# Antibody Fv replacements against a bacterial XRE family transcriptional regulator

Target, an XRE family transcriptional regulator: MTIDLHQWSEITPEGYLLLRKLLGSQGEVANLLGLTTATICLRERGKIQIKREAWLAIVALCREMLDEPNGGPEADQG

Starting Fv, numbered sequentially along each chain: VH: QVQLQQPGAELVKPGASVKLSCKASGYTSTRDHMHWVKQRPGHGLEWIGEISMRTLYANYNEKIQKKATLTADKSSSTAFMQLSSLTSEDSAVYYCARGIGSKGIDVWGAGTTVTVSS VL: DILLTQSPAILSVSPGERVSFSCRASQSVLNLLHWYQQRTNGSPRLLIKYATTLASGIPSRFSGSGSGTDFTLSINSVESEDIANYYCQQVYDDPLTFGSGTKLEIK

The predicted pose of the binder on its target:
């Protein structure tokens, strides 16, 4: 698995971008979270604050995806 | 490990539509995003868009005129691109390609050559 | 759109020489840049991912360096099978974009 829990202890725009890229495109992830694409983009660029609740939401999506059949750590091969 | 199968060629008339297929085989993932890339002779590579095999969400290149509609059938691991209102400028090789999430492209199909002529 | 400028358009070298390909981005893309090889009549093949990481199955004579806006692909000893076009691609921001390419020729 390429996501380390130690990296998840620090909320950063680059960390948010990397978690989002694990899940999908900005629009796809915005749709999954009930947000606009612009909100995702601004968070990744450091233009608006990523509050703890926003961080926990995207982490939860990543954990949920990793628990799916054929979607776990081995899907990151190559 | 994953392989992408595309038909080799399509000949179509101006104004018509064509639906291109891309069948994934081997080791596939629910996190697969199927990308489509256009290459005209003597030109570079142009990203058309992608579709998530997990959510079926399609994400398009908003900087070019929309000609493409992306769909997929999860049960057969097949992605489709329909090109509409074809002109000679749409004559190109169209690649499907696989990426994991939005991490970019790692596996390419052999491409389908679309020729638009009267 | 993030513009990727590749220079030069054509590189001509002798077998065994070291060659370097340049890709410059119009804004920072962090390390989110990939390199592809495309032989004549072939499809692209991933060489380097995330600026520096060699893709699976790619010979060690290939390497990548750089971050931000300036990126380099290198072949430390060119072989005849390396005759191809080389493209960089940024995966930082939509739309995903490719450089215009550099053609490698062997003298």
């Amino acid at each position: 698995m390429t996501i380390d829990l130690h990296q998840w202890s620090e909320i950063t725009p680059e960390g948010y971008l990397l978690l989002r890229k694990l899940l999908g495109s900005q629009g796809e992830v915005a749709n999954l979270l009930g947000l606009t694409t612009a909100t995702i983009c601004l968070r990744e660029r450091g233009k608006i604050q990523i509050k703890r609740e926003a961080w926990l939401a995207i982490v939860a999506l990543c954990r949920e995806m990793l628990d799916e059949p054929n979607g776990g750590p081995e899907a990151d091969q190559g | 490990q994953v392989q992408l199968q595309q038909p080799g060629a399509e000949l179509v008339k101006p104004g018509a539509s064509v639906k291109l297929s891309c069948k994934a085989s081997g080791y596939t993932s629910t996190r697969d995003h199927m990308h489509w890339v256009k290459q005209r002779p003597g030109h570079g590579l142009e990203w058309i868009g992608e579709i998530s095999m997990r959510t079926l969400y399609a994400n398009y290149n908003e900087k070019i005129q929309k000609k493409a509609t992306l769909t997929a059938d999860k049960s057969s691991s097949t992605a489709f691109m329909q090109l509409s209102s074809l002109t000679s400028e749409d004559s190109a090789v169209y690649y499907c390609a696989r990426g994991i999430g939005s991490k970019g492209i790692d596996v390419w199909g052999a491409g389908t050559t679309v020729t638009v002529s009267s | 759109d993030i513009l990727l400028t590749q220079s030069p358009a054509i590189l001509s070298v002798s077998p065994g020489e070291r060659v370097s390909f340049s890709c410059r981005a119009s804004q920072s893309v962090l390390n989110l840049l990939h390199w592809y090889q495309q032989r004549t009549n072939g499809s692209p093949r991933l060489l380097i991912k995330y600026a520096t990481t060699l893709a699976s199955g790619i010979p060690s004579r290939f390497s990548g360096s750089g971050s931000g806006t300036d990126f380099t692909l290198s072949i430390n000893s060119v072989e005849s099978e390396d005759i191809a076009n080389y493209y960089c691609q940024q995966v930082y921001d939509d739309p995903l974009t490719f450089g215009s390419g550099t053609k490698l020729e062997i003298k």

All structures and binding effects described here are computed predictions, not experimental findings.

## CDR-H2 and target Gly27–Glu28

On a first pass, H:Y57T is predicted to hurt binding severely. (H: and L: mark the antibody's heavy and light chains, and unprefixed residues are the target's.) In the starting design, the first incumbent, H:Tyr57 lies against Gly27 and Glu28. The mutant cannot be placed reliably. Glycine leaves a helix surface exposed, which a flat ring probably covers better than a short, branched threonine.

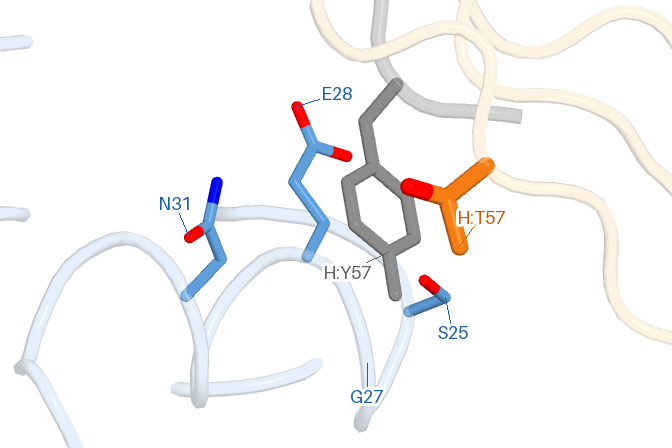
H:Y57T near Gly27 and Glu28, with the old side chain gray, the new one orange and target residues blue. These views use one predicted model apiece and draw its polar contacts as dashes; the text follows the consensus of the predictions, so the two can differ.

The sequence containing H:Y57K is predicted to bind much more loosely, and its position is again uncertain. Lysine could in principle pair with Glu28, but its flexible chain apparently cannot substitute for the ring.

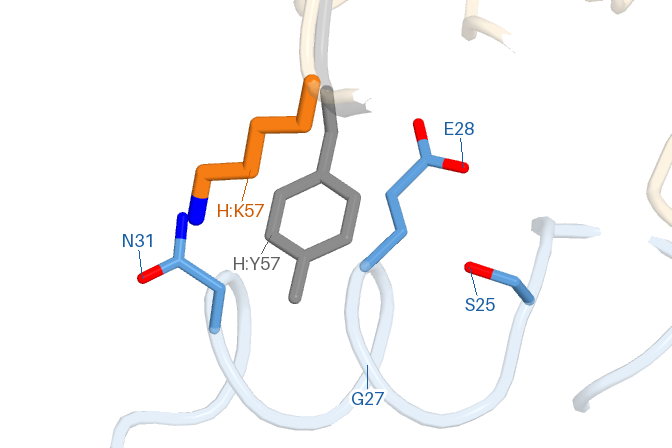
H:Y57K laid onto the incumbent's pose, near Gly27 and Glu28.

H:Y57P with L:K49N is a probable large impairment in the model, which finds no dependable binding mode. Proline removes the ring and constrains the backbone, while framework L:Lys49 has no stable target contact to lose. The earlier mutants implicate H:57, though the effects are not separated.

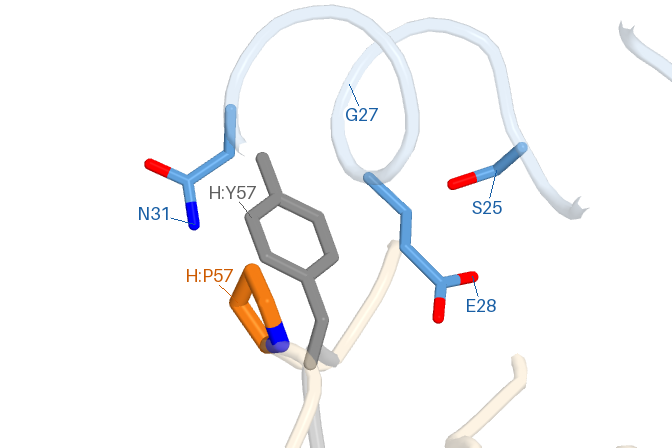
H:Y57P laid onto the incumbent's pose, near Gly27 and Glu28.

In the presence of H:R54Y, H:T55Q and H:Y57H, predicted binding appears greatly diminished. These replacements disturb the H:Arg54 salt bridge to Glu68, the H:Thr55 hydrogen bond to Glu28 and the H:Tyr57 packing all at once. No reliable complex emerges to show which matters most.

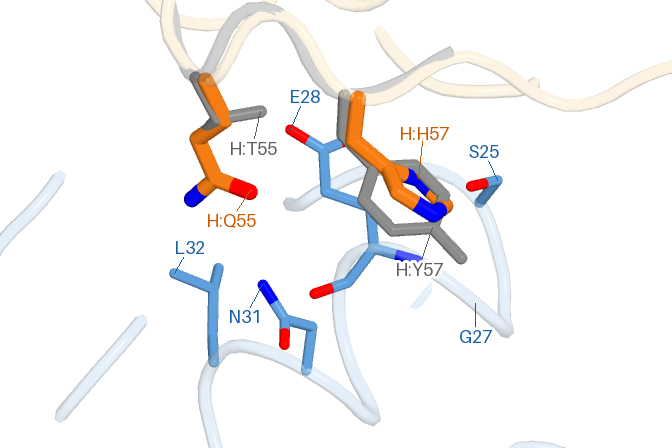
H:T55Q and H:Y57H laid onto the incumbent's pose, near Gly27, Glu28 and Asn31.

## Light-chain contacts and the CDR-H1 and CDR-H2 loops

The bottom line on L:L32V is poorer predicted binding. L:Leu32, in CDR-L1, rests against Lys21, whose long aliphatic stem suits a hydrophobic partner. Valine is one carbon shorter and may not reach, though the mutant's placement is too uncertain to confirm this.

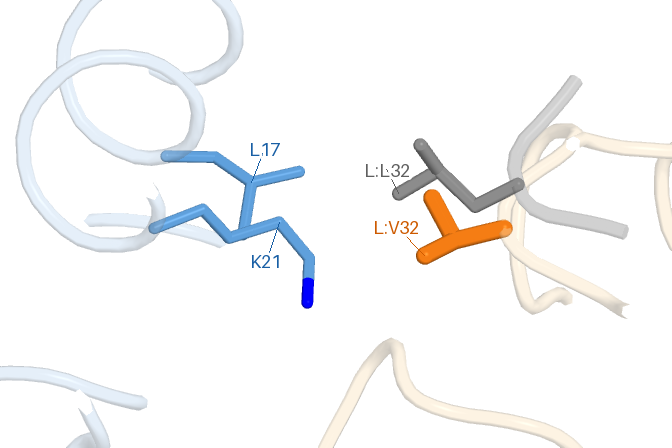
L:L32V near Leu17 and Lys21.

The computed verdict on H:S52A, H:Y57F and L:V91S is essentially unchanged binding, so the incumbent stays. H:Ala52 gives up serine's hydrogen bond to Glu28, and CDR-H3 loses some packing on Gly24 and Lys21. L:Ser91 keeps its backbone hydrogen bond to Lys21. H:Phe57 still covers Gly27 and Glu28, suggesting that the ring matters more than the hydroxyl.

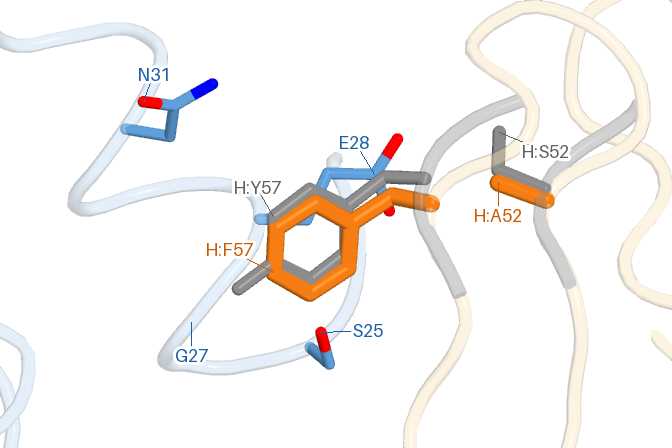
H:Y57F and H:S52A near Gly27 and Glu28.

At first look, H:S29L with L:Y50L is predicted to help binding, and this mutant becomes the incumbent. H:Leu29 trades a hydrogen bond to the Asn70 backbone for packing against that residue. In CDR-L2, L:Leu50 reaches Met1, where tyrosine has no lasting contact. Elsewhere, H:Thr30 bonds to the Pro69 backbone, H:Arg31 meets Leu66 and L:Leu32 meets Leu18. Added nonpolar contact plausibly helps, but neither replacement can be credited alone.

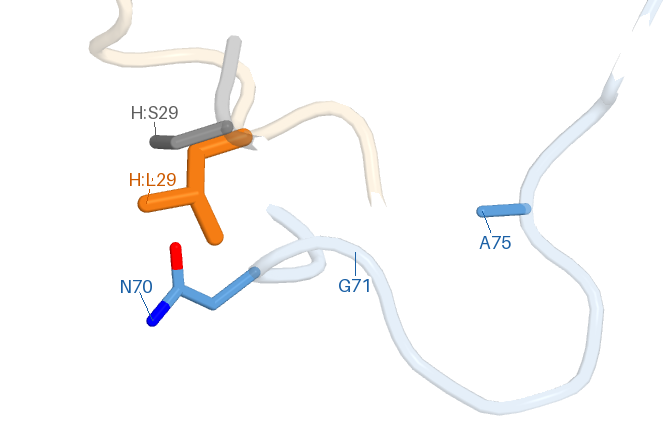
H:S29L near Asn70, Gly71 and Ala75.

The sequence containing H:S52Q and H:I100P is expected to bind far more loosely and has no trustworthy modelled position. Glutamine may be too long for the site where H:Ser52 bonds to Glu28. H:Ile100 only grazes Leu22, but proline could reshape CDR-H3.

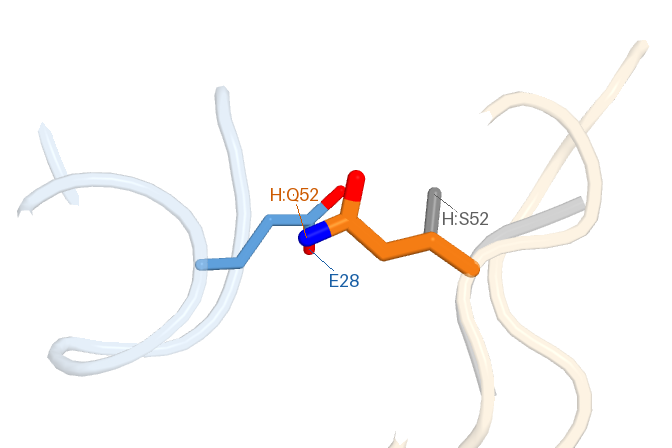
H:S52Q laid onto the incumbent's pose, near Glu28.

H:R54S is a probable impairment of modelled binding. In this incumbent, H:Arg54 leans on Met65, whereas serine makes no persistent contact. The antibody shifts and H:Arg31 loses Leu66, suggesting that the long side chain helps seat this edge.

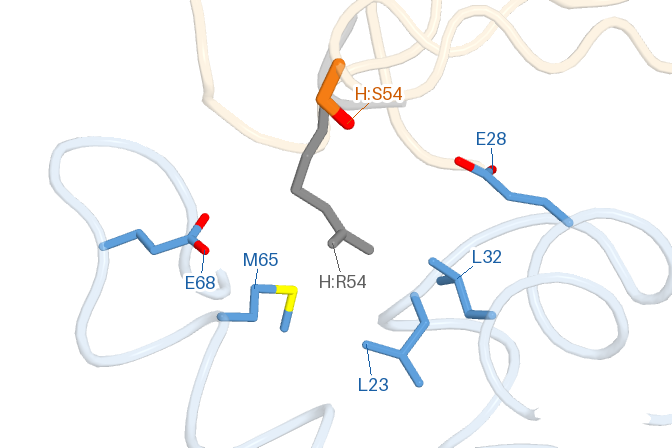
H:R54S near Met65 and Glu68.

## CDR-H3 and its neighbours around target Lys21–Glu28

In the presence of H:K103L, predicted binding appears enhanced, and the replacement is carried forward. Lysine contacts only Lys21, while leucine contacts both Lys21 and Leu22. It probably benefits from removing a positive charge beside Lys21 and covering a hydrophobic patch. H:Tyr27 also gains Pro73, although H:Arg31 loses Leu66 and L:Leu32 loses Lys21.

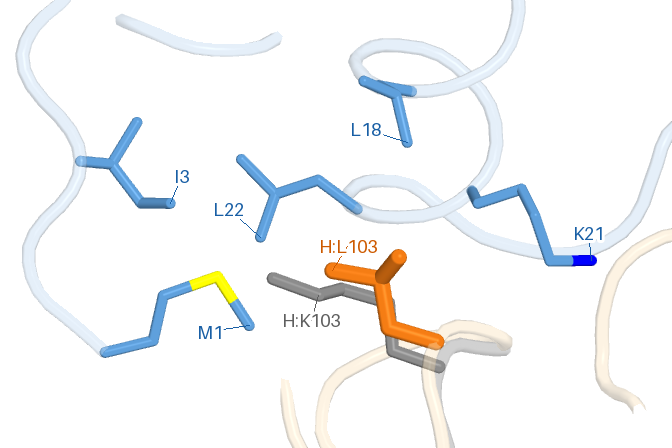
H:K103L near Leu18, Lys21 and Leu22.

For H:E50H, H:I100W and H:L103M, the bottom line is predicted binding about level with the incumbent, which stays. Like the glutamate it replaces, H:His50 only brushes Ser25. H:Trp100 reaches Met1, and H:Met103 adds Met1 and Leu18 to leucine's contacts. L:Leu32 regains Lys21, while H:Ser102 loses packing on Gly24. The broader contact brings no net gain.

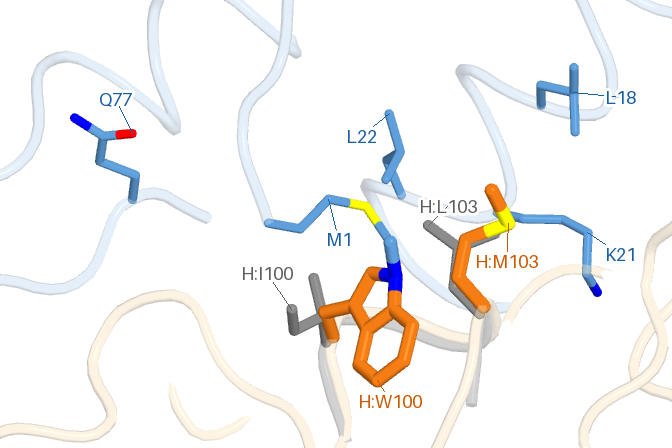
H:L103M and H:I100W near Met1, Leu18, Lys21 and Leu22.

The verdict on H:Y57H, H:G101V and L:D94S is reduced predicted binding. H:His57 still lies on Gly27 and Glu28, H:Val101 turns glycine's marginal contact into packing on Leu22 and Leu23, and L:94 holds no steady contact in either form. The contacts do not explain the decline. Histidine's smaller, more polar ring or lost glycine flexibility could contribute.

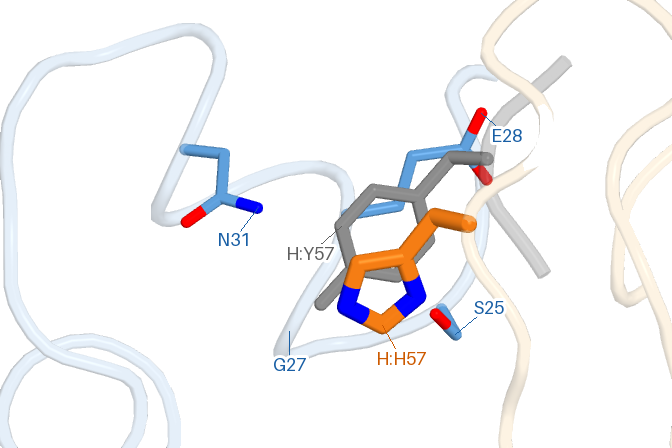
H:Y57H near Gly27 and Glu28.

A quick assessment of H:L29I, H:S52L and L:L50W predicts serious harm to binding. H:29 has no stable contact before or after, and L:Trp50 loses leucine's faint touch on Met1. H:Leu52 presses against Glu28 without hydrogen bonding. H:Thr55 also loses its bond to Glu28, H:His33 its packing on Gly24, and H:Tyr27 its contact with Pro73. Since alanine is tolerated at H:52, crowding is a likelier cause than the missing hydroxyl alone.

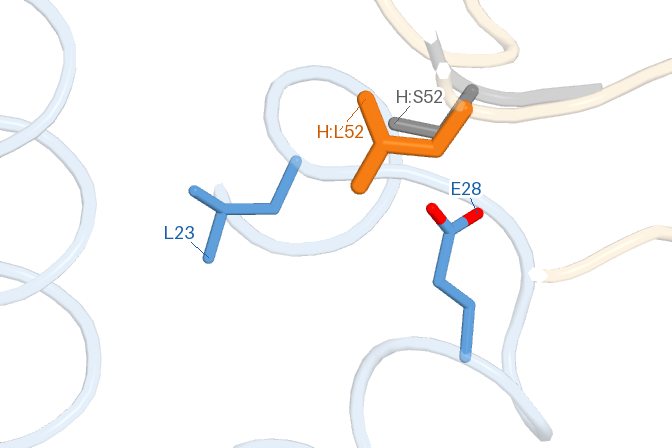
H:S52L near Leu23 and Glu28.

## CDR-H1, the CDR3 loops and the target's hydrophobic face

The sequence containing H:R31L, L:L50F and L:P95S is predicted to bind more tightly and becomes the incumbent. H:Leu31 retains arginine's contact with Met65 and adds Leu22 and Leu23. L:Phe50 settles against Met1, which leucine only skims. L:Ser95 makes no steady contact, but removing proline may free CDR-L3: L:Asp94 now forms salt bridges with Arg20 and Lys21, and the L:Asp93 backbone bonds to Lys21. The three contributions are not separated.

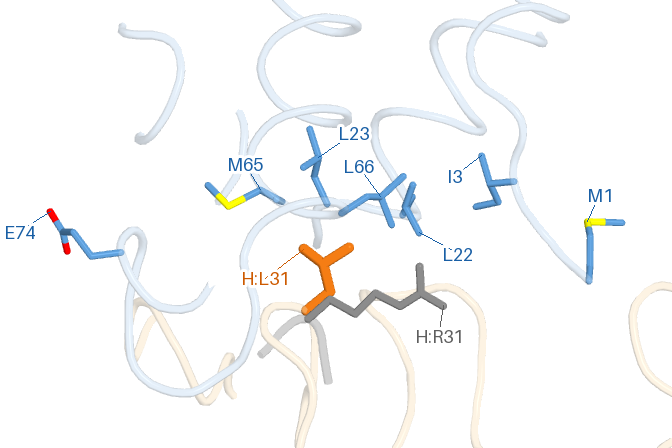
H:R31L near Leu22, Leu23 and Met65.

H:L31Y with H:L103R is a probable impairment of computed binding. H:Tyr31 keeps Leu23 and Met65 but loses Leu22. H:Arg103 keeps leucine's contacts yet restores a positive charge beside Lys21, which may be unfavorable. Despite new contacts with Asn70 and Gln26, H:Arg54 loses Met65, L:Phe50 loses Met1 and H:Ser102 loses its bond to Ser25.

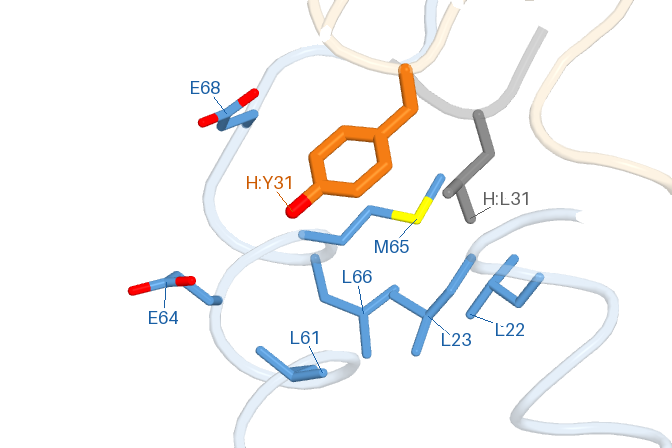
H:L31Y near Leu22, Leu23 and Met65.

In the presence of H:L31R and L:L96W, predicted binding appears largely unaffected, and the incumbent remains. H:Arg31 reaches Leu22 and Met65 but not Leu23, while L:96 stays at the fringe of Lys21. H:Thr30 gains bonds to Met65 and Asn70, perhaps offsetting two lost backbone bonds to Lys21 and the lost L:Leu32 contact with Leu18. This cautions against crediting the earlier gain to H:Leu31 alone.

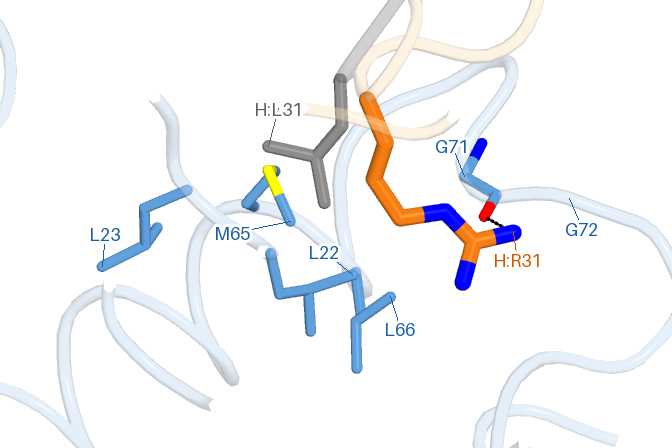
H:L31R near Leu22, Leu23 and Met65.

The bottom line on H:S52F, H:L103F and L:Y92I is much poorer predicted binding. H:Phe103 adds Ile3 and Leu18 to its partners, and L:Ile92 preserves tyrosine's contact with Leu17. However, H:Phe52 replaces the hydrogen bond to Glu28 with bulk, H:Thr55 loses packing there and H:Ser102 loses its bond to Ser25. Crowding at H:52 again fits, though it is not isolated.

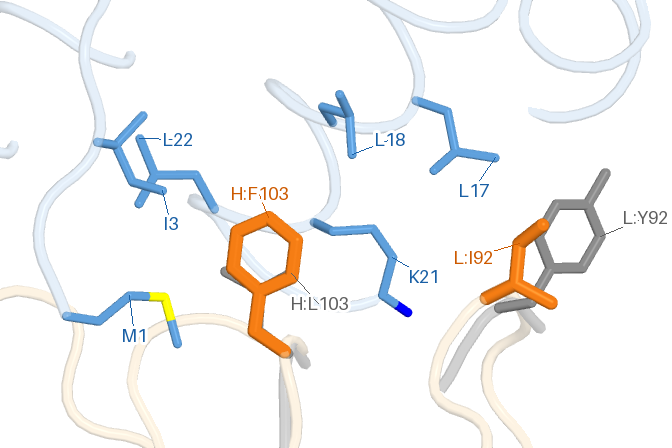
H:L103F and L:Y92I near Leu17, Leu18, Lys21 and Leu22.

## The complete interface

The best design carries H:S29L, H:R31L, H:K103L, L:Y50F and L:P95S. It is predicted to bind far better than the start, with a confidently modelled interface.

Final Fv: VH: QVQLQQPGAELVKPGASVKLSCKASGYTLTLDHMHWVKQRPGHGLEWIGEISMRTLYANYNEKIQKKATLTADKSSSTAFMQLSSLTSEDSAVYYCARGIGSLGIDVWGAGTTVTVSS VL: DILLTQSPAILSVSPGERVSFSCRASQSVLNLLHWYQQRTNGSPRLLIKFATTLASGIPSRFSGSGSGTDFTLSINSVESEDIANYYCQQVYDDSLTFGSGTKLEIK

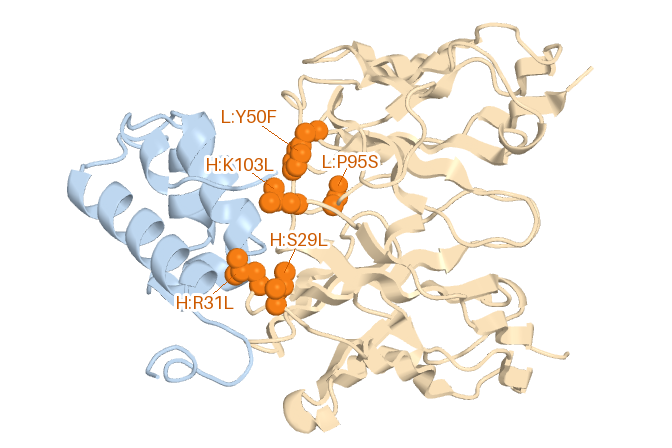
The whole final complex, with the target pale blue, the antibody pale orange and side chains that differ from the start as orange spheres.

Around Gly27 and Glu28, the predictions favor tyrosine or phenylalanine at H:57 and small or polar neighbours, with H:His33, H:Ser52 and H:Thr55 hydrogen bonding to the glutamate. They disfavor nonaromatic residues at H:57, and every mutant that enlarges H:52 fares far worse, although always alongside other replacements.

On the hydrophobic face formed by Met1, Leu18, Leu22, Leu23 and Met65, they favor nonpolar cover. Leucine at H:103 is the clearest case, and a positive charge there is best avoided. Leucine at H:31 and phenylalanine at L:50 fit the same pattern on weaker evidence, with arginine also tolerated at H:31. Shortening H:Arg54 or L:Leu32 is predicted to cost binding.

Lys21 is best met, in these models, by backbone hydrogen bonds from H:Ser102, L:Val91 and L:Asp93, with an acidic L:94 pairing with both Lys21 and Arg20. Extra hydrophobic contact is not sufficient in itself, and the predictions favor adding it where this polar network and the one around Glu28 stay intact.